# Reading an antibody interface with a DUF6508 protein

The starting design was an antibody Fv directed at a DUF6508 domain-containing protein from Bacillota.

Target: MPYVNYGREAITFEKAVYKFVDEHPEYDMKNYGEILEKVGIEWGINSMESAIVDDLDARTVLALLIGAIRADRFCEGALLGFMKSGAIQRWLVRLKELDL

Starting design: VH: EVQLVESGAEVKKPGASVKVSCKASGYTFTENAMHWVRQAPGQRLEWMGWIHPRMRMTKYSQKFQDRVTITRDTSASTAYMELSSLRSEDTAIYYCARQNTFGYIGGRLRDLDFLDYWGQGTLVTVSS VL: QSALTQPASVSGSPGQSITISCTGTSSDIGAYDAVSWFQQHPGKAPKLMLYDVSNRPSGVSSRFSGSKSGNTASLTISGLQAEDEADYYCSSRVKGARFVFGGGTKLTVL

In silico complex, binder last:
Amino acid sequence: MPYVNYGREAITFEKAVYKFVDEHPEYDMKNYGEILEKVGIEWGINSMESAIVDDLDARTVLALLIGAIRADRFCEGALLGFMKSGAIQRWLVRLKELDL
Amino acid sequence: EVQLVESGAEVKKPGASVKVSCKASGYTFTENAMHWVRQAPGQRLEWMGWIHPRMRMTKYSQKFQDRVTITRDTSASTAYMELSSLRSEDTAIYYCARQNTFGYIGGRLRDLDFLDYWGQGTLVTVSS
Amino acid sequence: QSALTQPASVSGSPGQSITISCTGTSSDIGAYDAVSWFQQHPGKAPKLMLYDVSNRPSGVSSRFSGSKSGNTASLTISGLQAEDEADYYCSSRVKGARFVFGGGTKLTVL
Repeated sequence: MPYVNYGREAITFEKAVYKFVDEHPEYDMKNYGEILEKVGIEWGINSMESAIVDDLDARTVLALLIGAIRADRFCEGALLGFMKSGAIQRWLVRLKELDL
Repeated sequence: EVQLVESGAEVKKPGASVKVSCKASGYTFTENAMHWVRQAPGQRLEWMGWIHPRMRMTKYSQKFQDRVTITRDTSASTAYMELSSLRSEDTAIYYCARQNTFGYIGGRLRDLDFLDYWGQGTLVTVSS
Repeated sequence: QSALTQPASVSGSPGQSITISCTGTSSDIGAYDAVSWFQQHPGKAPKLMLYDVSNRPSGVSSRFSGSKSGNTASLTISGLQAEDEADYYCSSRVKGARFVFGGGTKLTVL
């Protein structure tokens, strides 16, 4: 796939996530790192990609999405990596199961 | 209250190494990158690098990458900067500075890239 | 790694306005809205005056304002006061998750 198309897809996704978070401040996404820590998910590429989401609530799955976006600020390409590995898709499927 | 407390002044000879510590308090240490910035007498601020304690990642300035090592001890909430092969021109004040990376702007949550809290500075003098 | 260019000095009289420029490239100021400005008095650590181009931290006077056009950011200080006499540094995120400072500007209030 063309690299430009992936970059545009990641930008569109990031904007959509931040828009949703702005509309739902009750999820408290400023504290995404603490949210992940409380359920035993380390904020890191390998830990988050292997996270089992079947029993996670919406707030924690949103914290995974925010964590992936923020990882890209320190490790360029991390967000695209989460997209290519299928992690983002698994997390979005879980959110849809939770009627979000 | 966020505080960054650096280790005391050091006097070193050329060729030695120095390791400056920066103990953080008042926030969750693993949530923010920590930067190191130096300033020689009468000179500009020079960015040296950062560490993100949770991701265990570092980035270094090209000027310093062969001589600087930035590490951390999460159990002590402390970042470290070690500069090796010291020369007289390395005489400077060395600052740690916290990067505010995520917070509210006008009630909206946004990525941020600024250094909001600074240590008091550590004077390192390199003389023969 | 001195990617940002600032004037070496600027001066103004009490009550006047001055502007300090900070010129970078399309890989830093042109790419990110991540410009900060720091004030540094002699013997003190730098103090954050502006972040994200134009935002003031709590406790910073509204006399300090910032803007950006293309690859150039600007700090404007209105109503100059004696205590504004200091060194001023800009900084920006650069490509590759790195950061850079400007060379600094000495502001003299005459």

Binder residues carry the prefix H: or L: for the heavy or light chain, and target residues carry none. Numbering runs sequentially along each chain. All structures and outcomes here were computed from models of the interface, and none was measured.

The heavy chain made most of the contacts. CDR-H2 gathered around the target's Trp43 and Phe74. The long CDR-H3 laid H:Phe102 against Tyr18, Lys30, Tyr32, Ile66 and Arg70, and formed salt bridges with the helical residues Asp22, Arg70 and Arg73. CDR-L3 reached Arg73 and Glu76. Each mutant was compared with its parent, the best design up to that point.

## CDR-L3 and CDR-H3 around Glu76, Arg70 and Arg73

With L:G96Q, the binder was predicted to hold the target about as firmly as before. The backbone of L:Gly96 had hydrogen-bonded to Glu76, whereas the glutamine only grazed that residue. The bond therefore seemed dispensable, and the parent stayed.

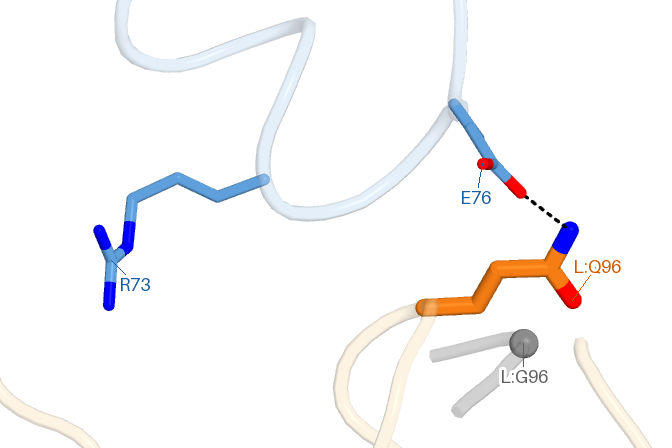
L:G96Q beside Arg73 and Glu76, with the old side chain in gray, the new one in orange and target residues in blue. Each close-up shows one of several predicted models, with close polar atoms joined by dashes; the text follows the consensus of the predictions, so the two can differ.

Together, H:D111Y and H:L112Y lowered predicted affinity sharply. H:Asp111 had formed salt bridges with Arg70 and Arg73 and a hydrogen bond with Tyr18, though it sat near the like-charged Glu14. Tyrosine lay against Tyr18 and hydrogen-bonded to Arg73, but could not balance the arginines' charge. Position 112 was marginal before and after. The lost salt bridges were a plausible cause, although the two mutations could not be separated.

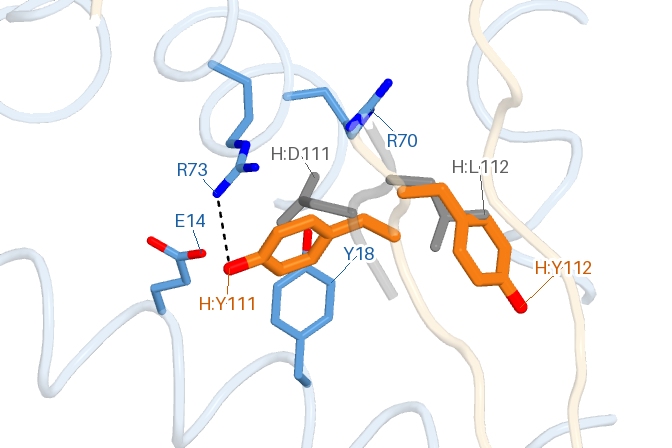
H:D111Y and H:L112Y with Glu14, Tyr18, Arg70 and Arg73.

According to the prediction, H:F102D with H:D111V made the binder worse at holding the target. Aspartate at 102 gained a salt bridge with Arg70 but gave up the ring's contacts with Tyr18, Lys30, Tyr32 and Ile66. Valine at 111 touched Tyr18 and both arginines without any polar bonds. The new charge pair apparently could not repay the combined losses.

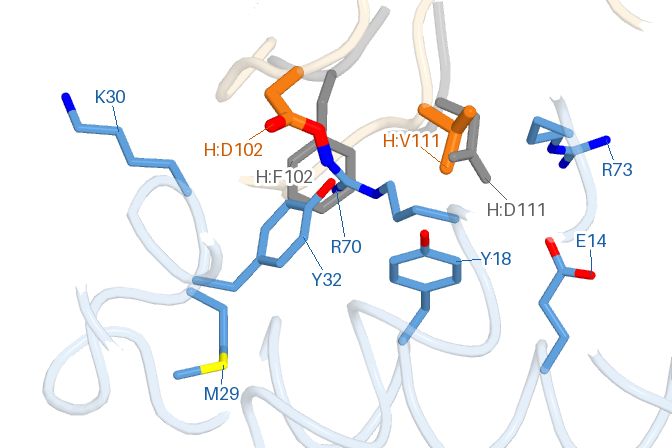
H:D111V and H:F102D among Tyr18, Lys30, Tyr32, Arg70 and Arg73.

The mutant combining H:Y104F and L:G96R was expected to be far less able to bind. In the parent, H:Tyr104 rested on Lys30 and L:Gly96 bonded to Glu76. The mutant could not be placed reliably on the target, so there were no new contacts to show whether the missing hydroxyl or the bulky arginine was responsible.

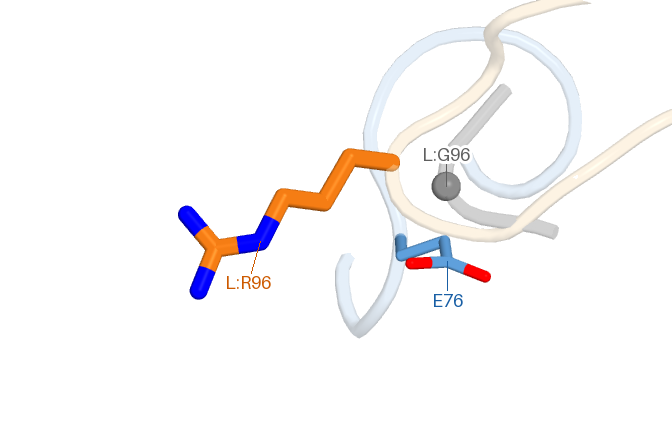
L:G96R near Glu76.

Set against the parent, H:T101S came out better in predicted binding. Threonine in this CDR-H3 position had touched Phe74 and bonded to Arg70 through its backbone. Serine left Phe74 but kept the backbone bond and added another hydrogen bond to Arg70. Elsewhere, H:Asp111 settled against Tyr18, L:Lys95 against Glu76 and L:Ala97 against Phe74. Removing the methyl group may have freed the hydroxyl to turn toward the arginine. This mutant became the parent.

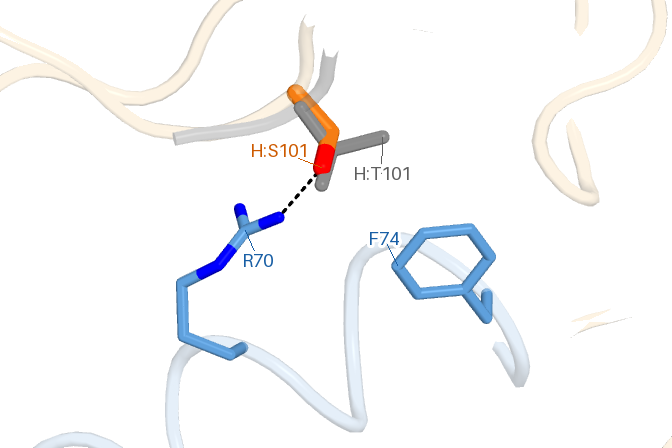
H:T101S beside Arg70 and Phe74.

## The aromatic contacts and their neighbors

H:F102W was evaluated for its effect on binding, and the computed verdict was roughly neutral. Tryptophan kept the phenylalanine's contacts and added a hydrogen bond to the Met29 backbone, while H:Leu109 lost its backbone bond to Asp22. The site seemed to accept either ring, with gain and loss perhaps canceling. Phenylalanine was retained.

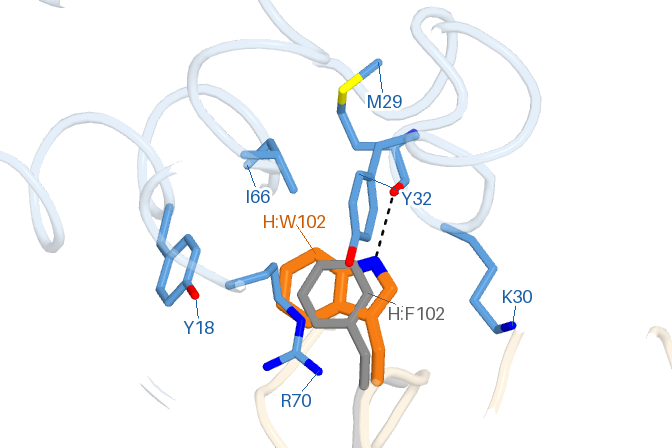
H:F102W among Tyr18, Met29, Lys30, Tyr32, Ile66 and Arg70.

With H:H52Y and L:A97Y, the modeled binder held the target much less firmly. Tyrosine at 52, in CDR-H2, touched Trp43 and Phe74 just as histidine had, and tyrosine at 97 reached Arg73 as well as Phe74. However, L:Arg93 lost its hydrogen bond to the Arg73 backbone, and H:Asp111 drew away from Tyr18. Two larger rings beside Phe74 may have pushed their neighbors out of place.

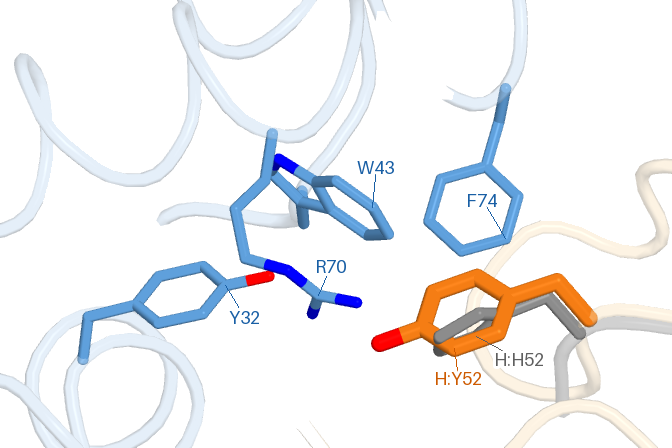
H:H52Y with Tyr32, Trp43, Arg70 and Phe74.

L:G96S left predicted affinity essentially unchanged. Serine bonded to the Glu76 backbone, replacing glycine's bond to that residue. L:Ala97 gained a backbone hydrogen bond with Arg73 and H:Arg56 a salt bridge with Glu42, but H:Arg108 lost its salt bridge with Asp22. As with glutamine, rearranging the polar contacts here brought no clear benefit, and glycine stayed.

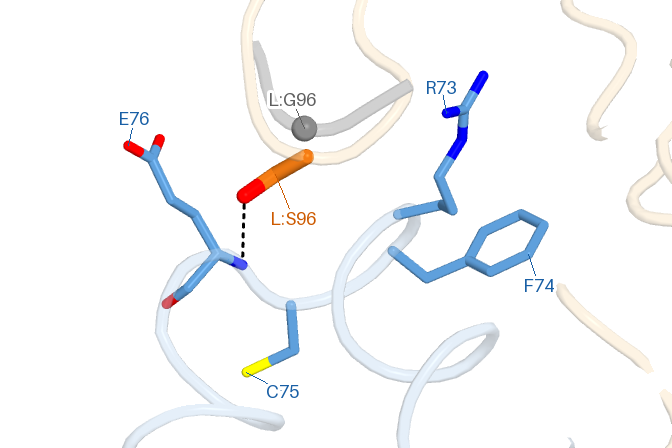
L:G96S beside Arg73, Phe74, Cys75 and Glu76.

According to the prediction, H:M55L with H:M57S made the binder better at holding the target. In the parent, these CDR-H2 methionines touched Trp43 and Cys75, respectively. Leucine at 55 spanned Trp43, Phe74 and Cys75, while serine at 57 hydrogen-bonded to the Phe74 backbone. A compact hydrophobe beside a small polar residue appeared to suit this patch, even though H:Arg54 lost its salt bridge with Glu37, and L:Lys95 and L:Gly96 let go of Glu76. Neither mutation could be credited alone, and both passed into the new parent.

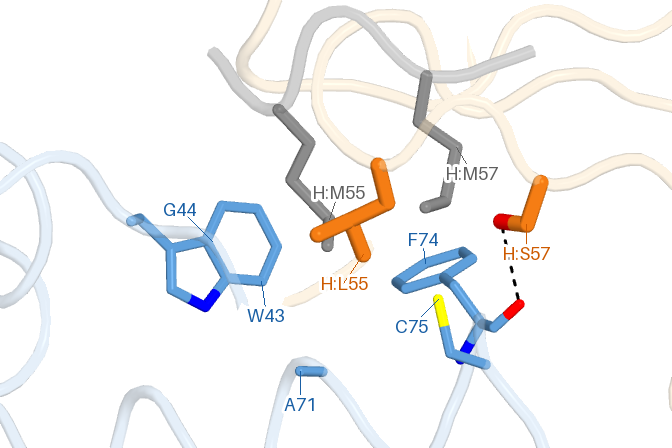
H:M55L and H:M57S with Trp43, Gly44, Ala71, Phe74 and Cys75.

The mutant carrying H:L55M and H:L109F was expected to be much less able to bind. Methionine kept leucine's contacts and added Ala71. Phenylalanine at 109, in CDR-H3, kept Met29, Lys30 and the backbone bond to Asp22, and also reached Val21. The contacts did not explain the decline, a reminder that touching more residues need not mean fitting better.

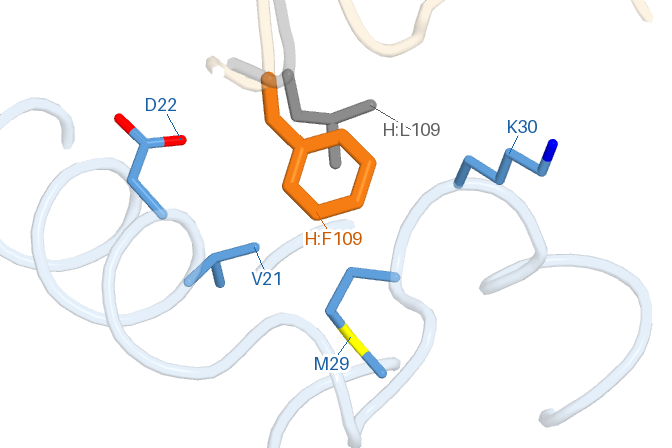
H:L109F among Val21, Asp22, Met29 and Lys30.

## The heavy-chain loops around Trp43, Phe74 and Lys30

Compared with the parent, H:R54S came out worse in predicted binding. Both arginine and serine touched Trp43, and the salt bridge with Glu37 had already gone, so no lost partner accounted for the result. The long, positively charged arginine may simply have suited the tryptophan ring and its acidic surroundings better.

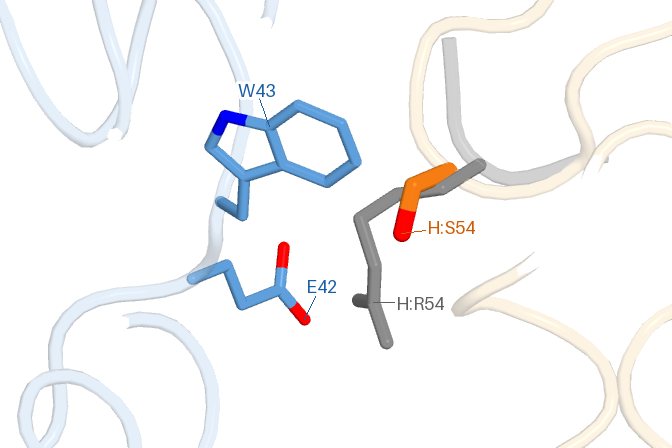
H:R54S beside Glu42 and Trp43.

When H:H52N was evaluated, its predicted effect on binding was strongly unfavorable. Histidine had touched both Trp43 and Phe74, but asparagine reached only Phe74. Because this mutation stood alone, it pointed directly to the importance of position 52, probably as a flat ring linking the target's two aromatic residues.

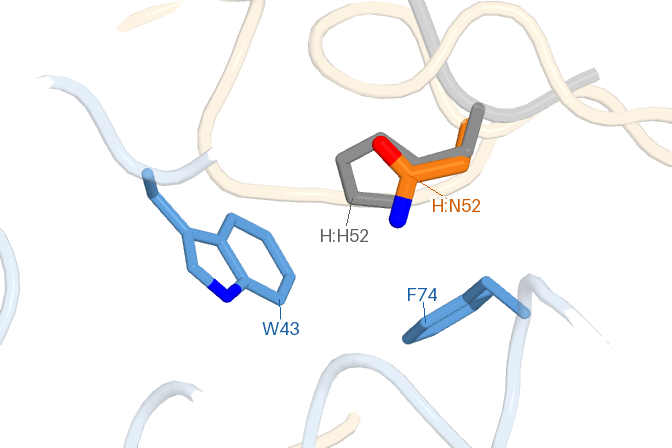
H:H52N with Trp43 and Phe74.

With H:H52N and L:A97R together, the binder was predicted to hold the target far less firmly. L:Ala97 had no consistent target contact in this parent, and the mutant yielded no dependable model of the complex. Replacing the histidine had already been costly by itself, so arginine evidently offered no rescue, although its own effect remained unknown.

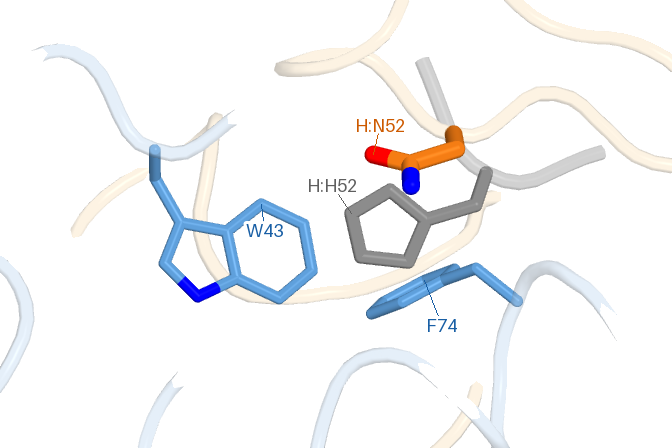
H:H52N, from the double mutant, near Trp43 and Phe74.

Pairing H:A33H with H:G103A lowered predicted affinity steeply. H:Ala33, in CDR-H1, had sat against Phe74, and H:Gly103, in CDR-H3, had only brushed Lys30. This mutant's position on the target was too uncertain to read contacts from. Histidine might have crowded Phe74, or alanine might have restricted a bend that needed glycine, but both explanations were conjecture.

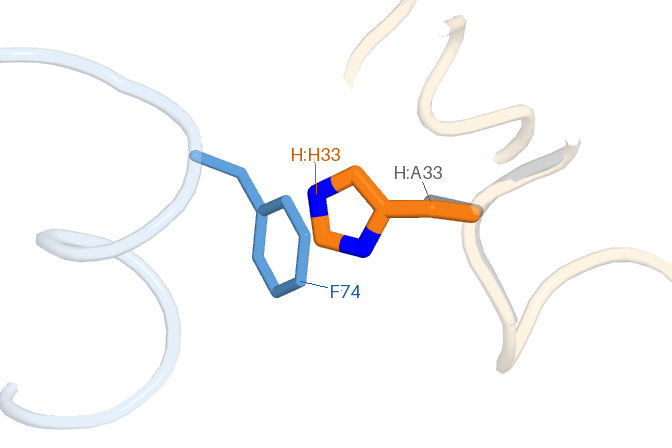
H:A33H beside Phe74, with the mutant laid onto the parent's pose.

According to the prediction, H:H52P made the binder much worse at holding the target. Like asparagine, proline kept Phe74 and lost Trp43. H:Leu55 also left Cys75, and H:Ser57 lost its bond to the Phe74 backbone, suggesting that proline had reshaped the loop. New contacts from H:Pro53 to Phe74 and from L:Lys95 to Glu76 did not make up the difference.

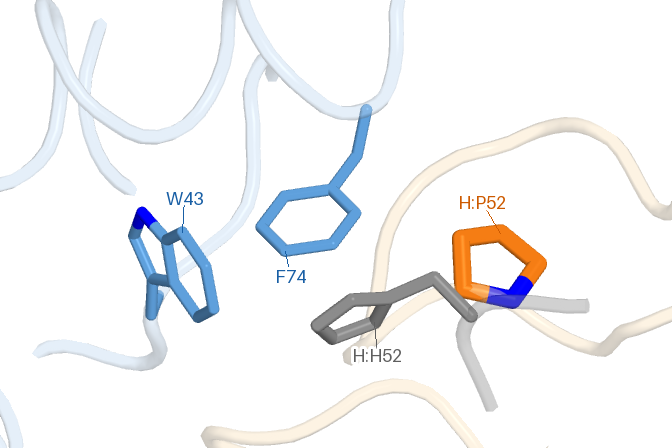
H:H52P with Trp43 and Phe74.

The mutant with H:S101M and H:Y104R was expected to be far less able to bind. Methionine kept the backbone bond to Arg70 and lay against Arg70 and Phe74, but lacked serine's additional hydrogen bond. Arginine at 104 gave up tyrosine's contact with Lys30 and only skimmed Val21, Asp22 and Pro25, perhaps repelled by the lysine. Either change could have caused the decline, and the parent was kept.

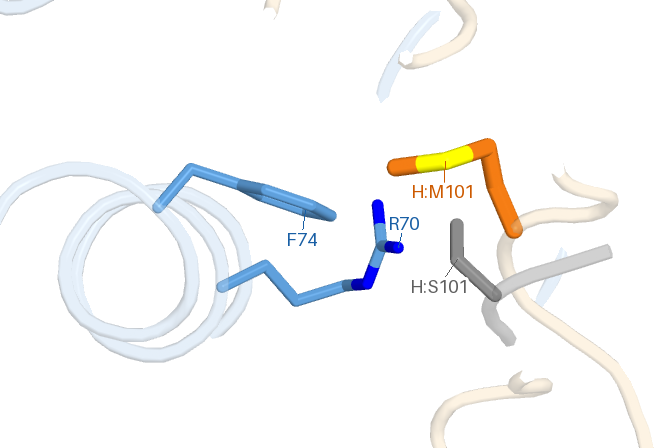
H:S101M beside Arg70 and Phe74.

## The resulting interface

The best design carried H:T101S, H:M55L and H:M57S. Its interface was modeled with confidence, and its predicted binding was far better than that of the starting design.

Final design: VH: EVQLVESGAEVKKPGASVKVSCKASGYTFTENAMHWVRQAPGQRLEWMGWIHPRLRSTKYSQKFQDRVTITRDTSASTAYMELSSLRSEDTAIYYCARQNSFGYIGGRLRDLDFLDYWGQGTLVTVSS VL: QSALTQPASVSGSPGQSITISCTGTSSDIGAYDAVSWFQQHPGKAPKLMLYDVSNRPSGVSSRFSGSKSGNTASLTISGLQAEDEADYYCSSRVKGARFVFGGGTKLTVL

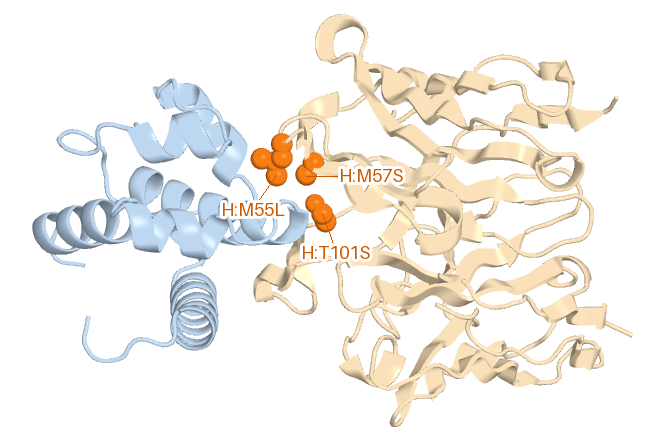
The whole final complex, with the target in pale blue, the binder in pale orange and side chains that differ from the start as orange spheres.

Around Trp43 and Phe74, the predictions favored a close fit. H:His52 linked the two rings, with H:Ala33 and H:Trp50 also against Phe74. Arginine at H:54 was preferred to serine, and leucine at H:55 did well alongside a serine at H:57 that bonded to the target backbone.

Along the helices, they favored a small hydroxyl at H:101 for Arg70 and an aromatic ring at H:102, either phenylalanine or tryptophan, for the surface formed by Tyr18, Lys30, Tyr32, Ile66 and Arg70. The best design also kept complementary charges, with H:Asp111 facing Arg70, H:Asp113 facing Arg73 and H:Arg110 facing Asp22. H:Tyr104 and H:Leu109 covered Lys30, although the evidence for these two, as for H:Asp111, came only from double mutants.

The predictions argued most clearly against replacing H:His52, since every mutant that did so fared far worse. They also discouraged combinations that removed the acid at H:111 or added bulk beside Phe74. Glycine, serine and glutamine were about equivalent at L:96, so the models offered more reason to refine the heavy chain's fit around Phe74 and Arg70 than to pursue extra contacts with Glu76.